Side chains at the interface between a minibinder and an Mnd1 family protein

The target, an Mnd1 family protein from Rhodobacterales, had this sequence: MSEREQYIEKAKARIEQWNADIDKMKAKVKEAEAGAKIEYQKQLDEMRSKRDEAEAKLKEVRESSDDAWDDMKKGFDKAWDSISDAFNSAFSRFK

The starting binder, a helical protein of 76 residues, had this one: SEEDRRRLLAEAREVYREAWEDALASGGEDVEAIVAELERRMRAVFEGYGVPEEVIREFLAAARREFRLLVARYVQ

Computed backbone of the complex, before any changes:
């Protein structure tokens, strides 16, 4: 399984968790008194919006070219190299 | 030791990769929570190896900065 496919599976799992949390919040809205119901409904709408954004991003990743995916991997590796260099430099000064 | 340093960095890299995967999977949602958890986990790893606090602080500052750049570039 490719690294892109692994990320897609993780994203699917996270979306499933959000759907479960959304279902839990829906139950809170159903049982809430009028004053609390408005606030819970607002939270539910925000949760749905975040879930929808995650699904859109997942679609972008699934449809990305192999070159675009490779560039993102290189960006992560470059970021990690920068961070590990900072550690090695700081560690050499404080031995 | 040098072997401890290699193990430390390998462990820290895995924590960083998991945080990055979480950001990708969330589509950029909860970035602040992800950054907070990343820092907490990395600090625990470094403290477990006895890394001086000053080194931990410099590492975490760099890690936080680079992570937010990655999210801004590729996720948001």
């Amino acid at each position: 399984m490719s690294e892109r496919e692994q990320y897609i599976e993780k994203a699917k799992a996270r979306i499933e968790q959000w759907n479960a949390d959304i279902d839990k919040m829906k139950a809170k809205v159903k049982e809430a008194e009028a004053g609390a119901k408005i606030e819970y409904q607002k939270q539910l709408d925000e949760m749905r919006s975040k879930r929808d954004e995650a699904e859109a991003k997942l679609k972008e990743v699934r449809e990305s070219s192999d070159d675009a995916w490779d560039d993102m991997k290189k960006g992560f590796d470059k970021a990690w190299d920068s961070i590990s260099d900072a550690f090695n430099s700081a560690f050499s000064r404080f031995k | 030791s040098e072997e401890d340093r290699r193990r430390l960095l390998a462990e820290a890299r895995e924590v960083y990769r998991e945080a990055w995967e979480d950001a990708l999977a969330s589509g950029g949602e909860d970035v602040e929570a992800i950054v907070a958890e990343l820092e907490r986990r990395m600090r625990a790893v470094f403290e477990g190896y006895g890394v001086p606090e000053e080194v931990i602080r410099e590492f975490l500052a760099a890690a936080r900065r680079e992570f937010r750049l990655l999210v801004a570039r590729y996720v948001q």

The site was helical. The binder's first and third helices lay along a hydrophobic stretch of the target that included Met72, Phe76, Trp80, Ile83 and Phe87, while the end of its first helix reached the target's Tyr7, Lys10 and Arg14. Every structure and every effect on binding described here came from computation, and none from experiment. Each trial was compared with the best design up to that point, the parent.

Trial 1 changed glutamate 21 to lysine, valine 55 to isoleucine and glutamate 58 to glutamine. The glutamates had formed salt bridges with the target's Lys10 and Arg93, and the valine had packed against its Phe87, Ala90, Phe91 and Phe94. Predicted affinity held, and the parent stayed. Ile55 kept the same partners, while both salt bridges disappeared. New ones, from the binder's Arg17 and Glu18 to the target's Glu3 and Lys10, may have compensated.

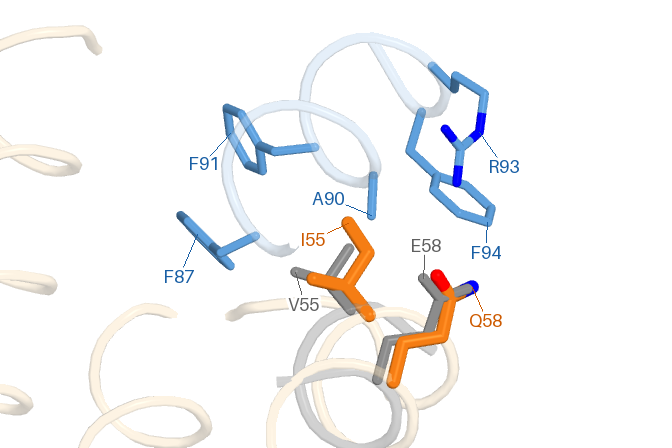
Valine 55 to isoleucine and glutamate 58 to glutamine near the target's Phe87, Phe91, Arg93 and Phe94, with old side chains gray, new ones orange and target residues blue. Only one of the repeated predictions is pictured each time, with dashes for its possible hydrogen bonds; some don't hold up in repeat predictions, and the text doesn't count them.

Trial 2 changed tyrosine 16 to phenylalanine and phenylalanine 59 to methionine. Both had packed on the target's Trp80 and Ile83, the tyrosine also on Phe76 and the phenylalanine on Phe87. With these substitutions, the modeled association seemed to improve, and this design became the parent. Phe16 added the target's Ala79, and Met59 traded Trp80 for Ala86. Shedding a hydroxyl may have suited this oily surface, as may a more flexible side chain, but their effects were not separated.

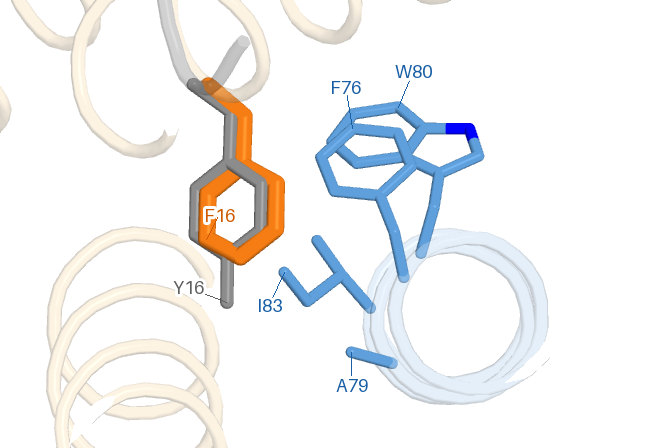
Tyrosine 16 to phenylalanine beside the target's Phe76, Ala79, Trp80 and Ile83.

Trial 3 changed alanine 25 to phenylalanine, glutamate 29 to lysine and methionine 42 to isoleucine. The alanine had touched the target's Lys10 and Ala11, the glutamate its Trp18, Lys50 and like-charged Glu53, and the methionine had grazed its Trp80. The modeled complex suggested no change in binding, so the parent stayed. Phe25 met the target's Tyr7 and Ala11, Lys29 paired with its Glu53, and Ile42 made no lasting contact. The binder's Asp22 lost its salt bridge to the target's Lys10, perhaps offsetting the new pair.

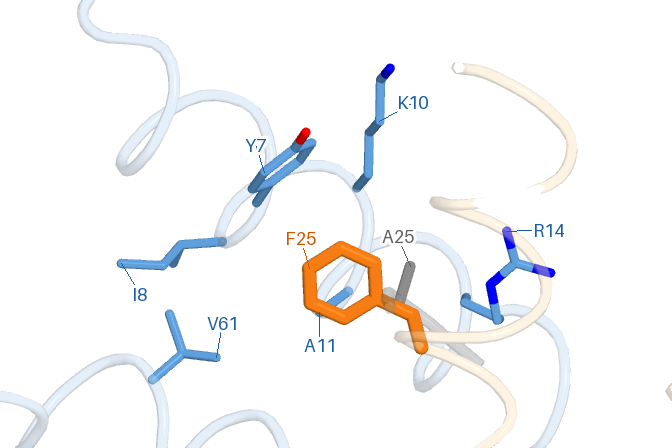
Alanine 25 to phenylalanine near the target's Tyr7, Lys10, Ala11 and Arg14.

Trial 4 changed phenylalanine 16 to lysine and aspartate 30 to threonine. The ring had sat among the target's Phe76, Ala79, Trp80 and Ile83, while the aspartate only brushed its Arg14 and Trp18. Introducing the pair greatly decreased predicted affinity, and it was discarded. No reliable pose emerged. The lysine was the likelier cause, since burying a charge among nonpolar groups is costly.

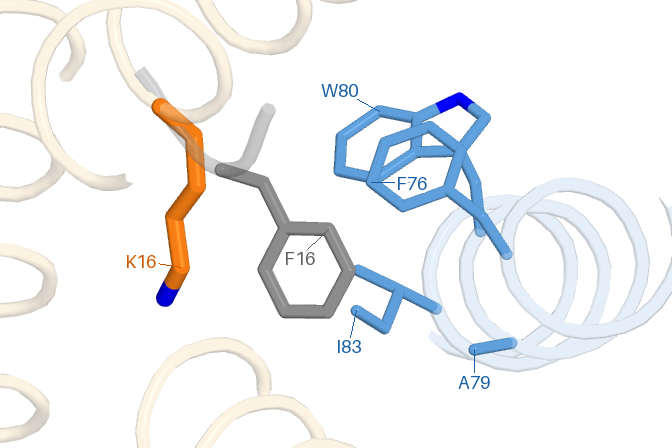
Phenylalanine 16 to lysine, laid onto the parent's pose, with the target's Phe76, Ala79, Trp80 and Ile83.

Trial 5 changed alanine 12 to serine and alanine 25 to phenylalanine. The first had touched the target's Trp80, the second its Lys10 and Ala11. Computed affinity stayed about level, and neither was kept. Ser12 still met the target's Trp80, and Phe25 now spread across its Ala11, Arg14, Ile15, Trp18 and Ala54. But the binder's Glu21 and Asp22 lost contacts with the target's Lys10, which may have canceled the extra packing.

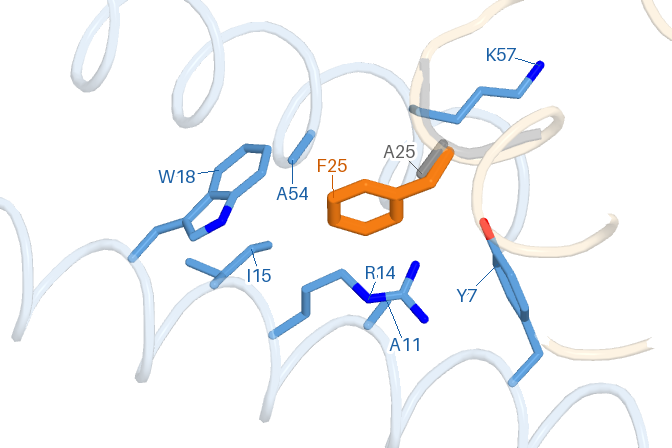
Alanine 25 to phenylalanine, with the old binder laid onto the new pose, near the target's Ala11, Arg14, Ile15, Trp18 and Ala54.

Trial 6 changed leucine 24 to alanine and aspartate 30 to glycine. The leucine had packed on the target's Tyr7 and Met72, with a backbone hydrogen bond to Tyr7, and the aspartate had lain at the edge of its Arg14 and Trp18. The predicted association seemed to deteriorate, so the parent stayed. Ala24 scarcely reached the target's Tyr7 and Lys57, and Gly30 had no steady partner. Lost leucine packing was a plausible cause, though glycine could also have loosened the loop.

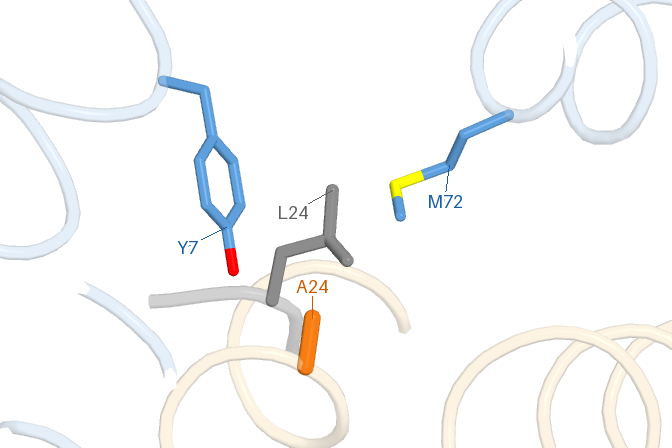
Leucine 24 to alanine beside the target's Tyr7 and Met72.

Trial 7 changed leucine 9 to asparagine, tryptophan 20 to glutamate and leucine 24 to arginine. In order, these had covered the target's Trp80 and Phe87, its Met72 and Phe76, and its Tyr7 and Met72. The model suggested far looser binding, and the variant was dropped. It could not be placed on the target with confidence. Polar groups all along the first helix had probably spoiled its hydrophobic face, though no single substitution could be blamed.

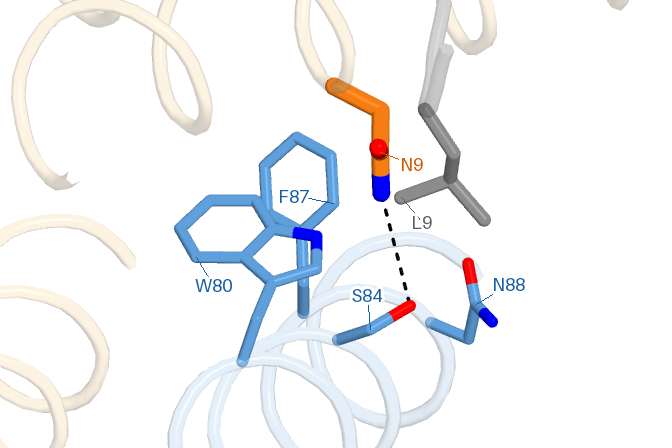
Leucine 9 to asparagine near the target's Trp80, Ser84, Phe87 and Asn88.

Trial 8 changed leucine 8 to tyrosine, glutamate 58 to methionine and tyrosine 74 to glutamate. The leucine had touched the target's Phe87, the glutamate had paired with its Arg93, and the tyrosine had hydrogen bonded to its Asp71 and Lys57 while packing on Met72 and Gly75. Introducing the three lowered predicted affinity, and none was kept. Tyr8 still met the target's Phe87, and Met58 rested on its Ala90 and Arg93. Glu74 lost the bonds to the target's Asp71, as did the binder's Arg73, so placing one acid near another was a likely contributor.

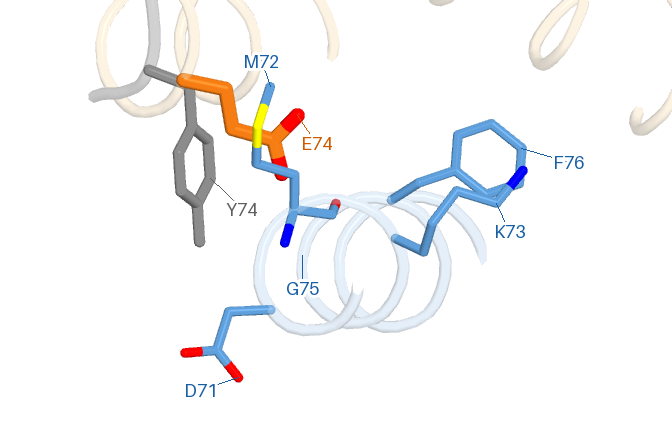
Tyrosine 74 to glutamate near the target's Asp71, Met72 and Gly75.

Trial 9 changed only valine 15 to isoleucine, at a position with no steady target contact. Predicted affinity held, as did the parent. Ile15 stayed clear of the target too, which probably explained the indifference.

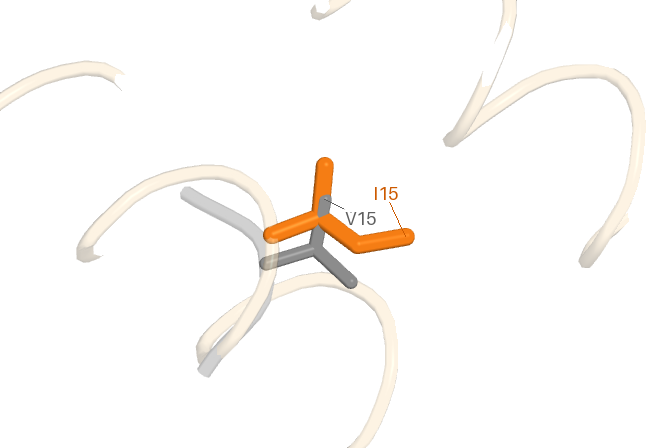
Valine 15 to isoleucine, with no target residue close enough to be drawn.

Trial 10 changed alanine 25 to phenylalanine on its own, replacing the methyl group that touched the target's Lys10 and Ala11. The modeled association seemed to hold, and the parent stayed. The ring made the same broad contacts as in trial 5, and the same contacts with the target's Lys10 were lost. In this parent, the gain and the loss apparently balanced.

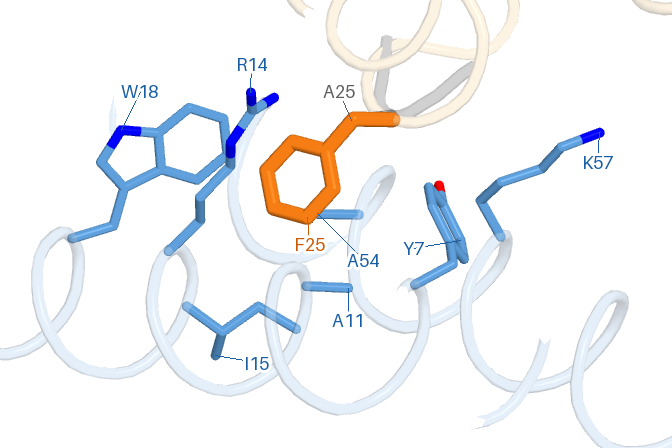
Alanine 25 to phenylalanine, with the old binder laid onto the new pose, among the target's Tyr7, Ala11, Arg14, Ile15 and Trp18.

Trial 11 changed glutamate 58 to aspartate and alanine 63 to valine. The glutamate had paired with the target's Arg93, and the alanine had grazed its Ile83. The modeled complex suggested unchanged binding, so neither was adopted. Asp58 preserved the salt bridge and Val63 packed on the target's Ile83, changes presumably too modest to matter.

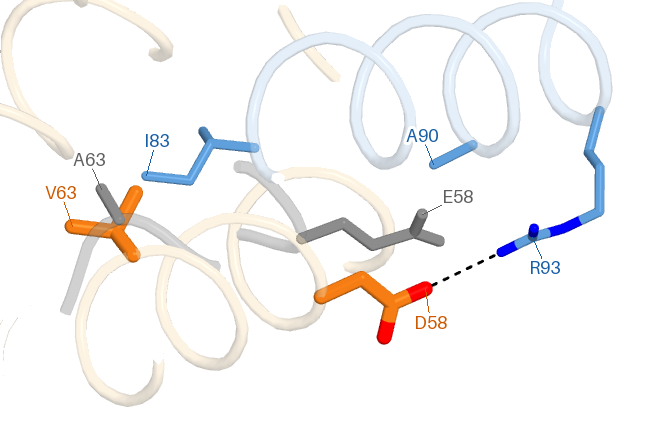
Glutamate 58 to aspartate and alanine 63 to valine near the target's Ile83, Ala90 and Arg93.

Trial 12 changed alanine 25 to isoleucine, serine 26 to tryptophan and phenylalanine 46 to leucine. These had touched, respectively, the target's Lys10 and Ala11, its Arg14, and its Phe87. Introducing them increased predicted affinity, and the design became the parent. Ile25 packed on the target's Tyr7, Ala11 and Arg14, with a backbone hydrogen bond to Tyr7. Trp26 reached its Trp18, Lys50 and Ala54, and Leu46 kept Phe87. The larger side chains probably buried surface that alanine and serine could not, though credit belonged to the three together.

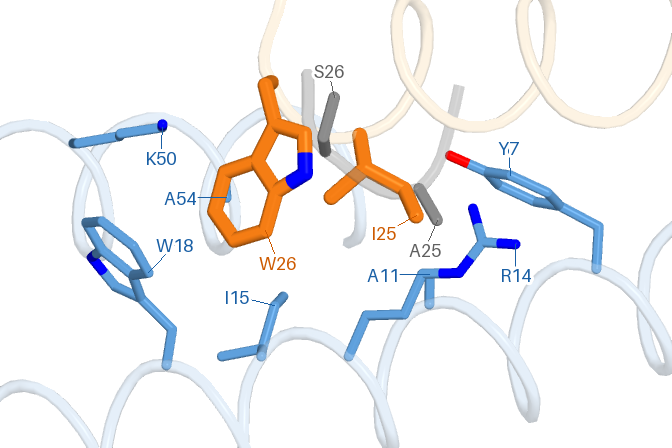
Alanine 25 to isoleucine and serine 26 to tryptophan near the target's Tyr7, Ala11, Arg14, Trp18, Lys50 and Ala54.

Trial 13 changed arginine 5 to glutamate and alanine 63 to histidine. They had packed on the target's Phe87 and Ile83, respectively. As a result, predicted affinity fell sharply, and the pair was rejected. The pose shifted, bringing Glu5 to the target's Phe91 and His63 to its Ser82 and Ala86, while the binder's Leu9 and Trp20 lost the target's Phe87 and Met72. Histidine may have been too bulky where valine had fitted, or the charge reversal may have displaced the helix.

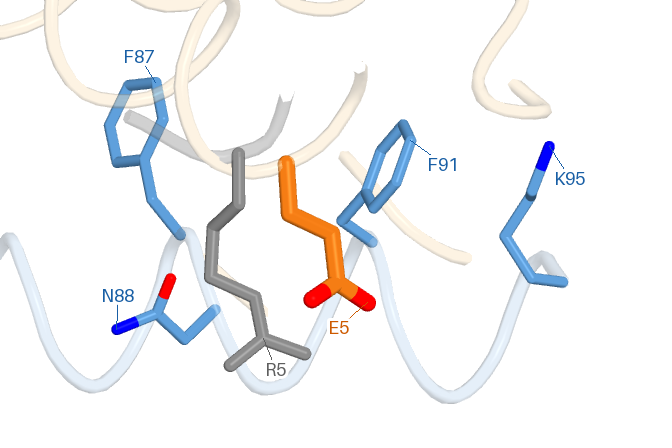
Arginine 5 to glutamate near the target's Phe87, Asn88, Phe91 and Lys95.

Trial 14 changed glutamate 21 to glutamine, isoleucine 25 to alanine and tryptophan 26 to threonine. The glutamate had formed salt bridges with the target's Lys10 and Arg14, the isoleucine had packed on its Tyr7, Ala11 and Arg14, and the tryptophan on its Trp18, Lys50 and Ala54. With these, the computed association seemed to weaken, and the parent stayed. Gln21 hydrogen bonded to the target's Lys10, Ala25 lost its Arg14, and Thr26 hardly touched anything. This fitted a need for bulk here, although the lost salt bridges could also have counted.

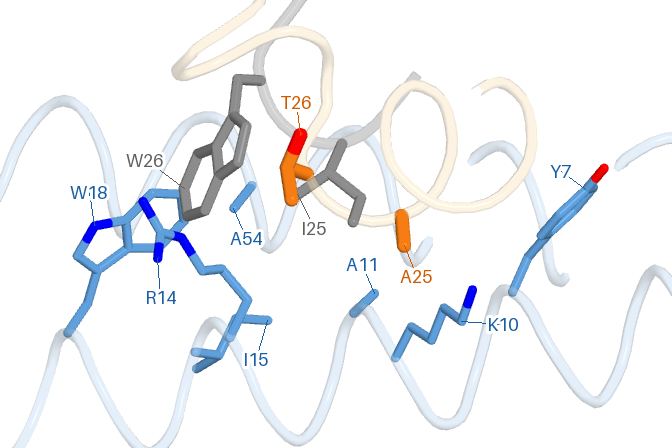
Isoleucine 25 to alanine and tryptophan 26 to threonine near the target's Tyr7, Ala11, Arg14, Trp18 and Ala54.

Trial 15 changed just isoleucine 25 to phenylalanine, where the isoleucine had lain against the target's Tyr7, Ala11 and Arg14. The modeled complex suggested much tighter binding, and this became the parent. Phe25 kept the backbone hydrogen bond to the target's Tyr7 and packed on its Ala11, Arg14, Ile15 and Ala54, while the binder's Leu24 gained the target's Trp69. Phenylalanine had brought no gain here in trials 3, 5 and 10, so its value seemed to depend on context. The neighboring Trp26 was the likeliest difference, although Leu46 was also new.

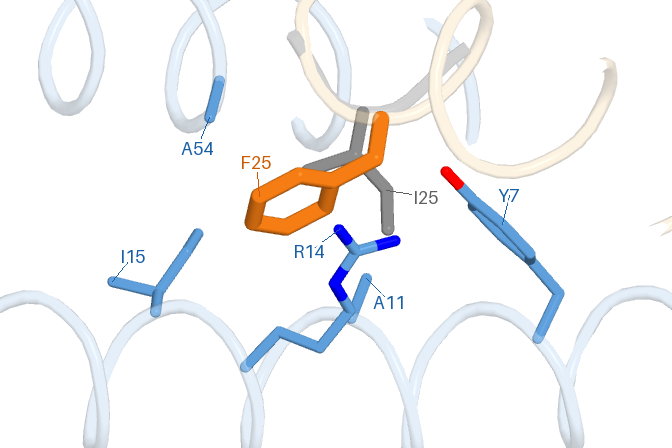
Isoleucine 25 to phenylalanine among the target's Tyr7, Ala11, Arg14, Ile15 and Ala54.

Trial 16 changed leucine 24 to alanine alone. The leucine had nestled against the target's Tyr7, Trp69 and Met72. Introducing alanine greatly reduced predicted affinity, so the leucine stayed. Ala24 merely brushed the target's Lys57, and the binder's Phe25 lost the target's Ile15. In agreement with trial 6, the leucine appeared to fill a hydrophobic hollow, and it may also have steadied its neighbor.

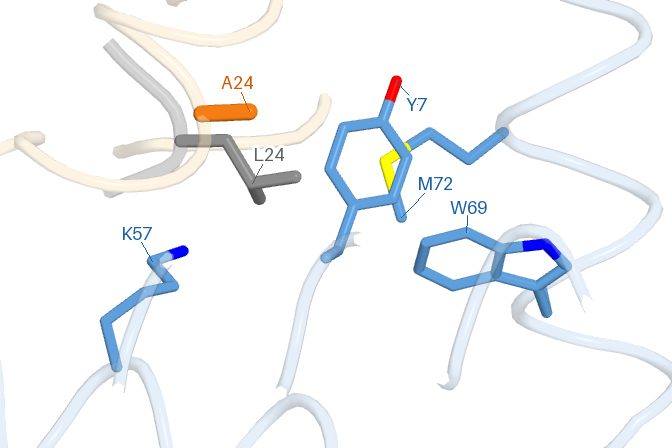
Leucine 24 to alanine near the target's Tyr7, Lys57, Trp69 and Met72.

Trial 17 changed tryptophan 26 to glutamate and glutamate 54 to aspartate. The tryptophan had packed on the target's Trp18, Lys50 and Ala54, and the glutamate on its Phe94. Predicted affinity dropped steeply, and the parent was retained. Glu26 only grazed the target's Arg14. Asp54 still touched its Phe94, although the binder's Pro52 lost both that residue and Phe91. Removing the large ring was the more probable cause, but it was not tested alone.

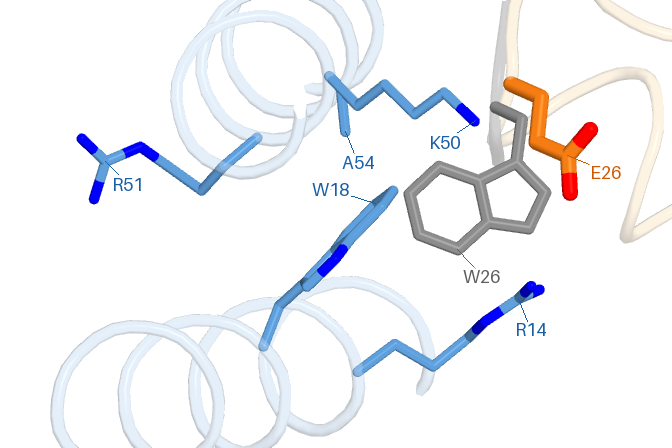
Tryptophan 26 to glutamate near the target's Arg14, Trp18, Lys50 and Ala54.

The best design overall came from trial 15. It differed from the start by Phe16, Phe25, Trp26, Leu46 and Met59, and it was predicted to bind far better, with a confidently modeled interface. Its sequence was: SEEDRRRLLAEAREVFREAWEDALFWGGEDVEAIVAELERRMRAVLEGYGVPEEVIREMLAAARREFRLLVARYVQ

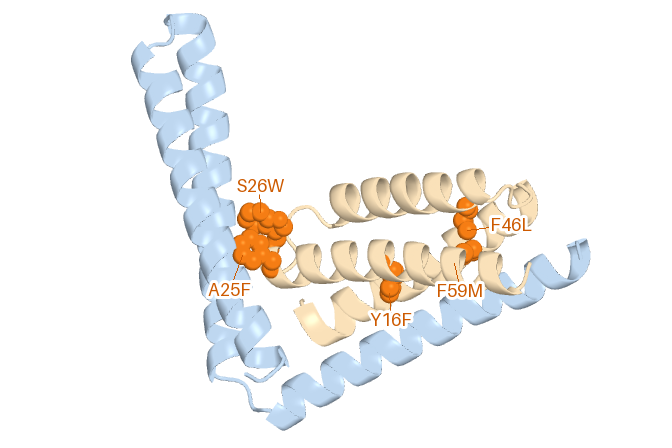
The whole final complex, with the target pale blue, the binder pale orange and the side chains that differ from the start as orange spheres.

The predictions favored nonpolar coverage of two regions of this target. Along the stretch from the target's Met72 to Phe94, the binder offered Leu9, Phe16, Trp20, Val55 and Met59, with Tyr74 hydrogen bonding to the target's Asp71 at one end. At the tip of the binder's first helix, the predictions favored leucine at 24 against the target's Tyr7, Trp69 and Met72, and phenylalanine at 25 against its Ala11 and Ile15, accompanied by tryptophan at 26 against its Trp18. The evidence was most direct for positions 24 and 25, each tested alone.

Exposed salt bridges seemed more negotiable, and conservative changes at binder positions 12, 15, 55 and 58 made little computed difference. The predictions argued against shrinking 24 or 26 and against polar or charged groups at 9, 16, 20, 24 and 26. More tentatively, since these too came in combinations, they disfavored an acid at 5 or 74 and anything as large as histidine at 63.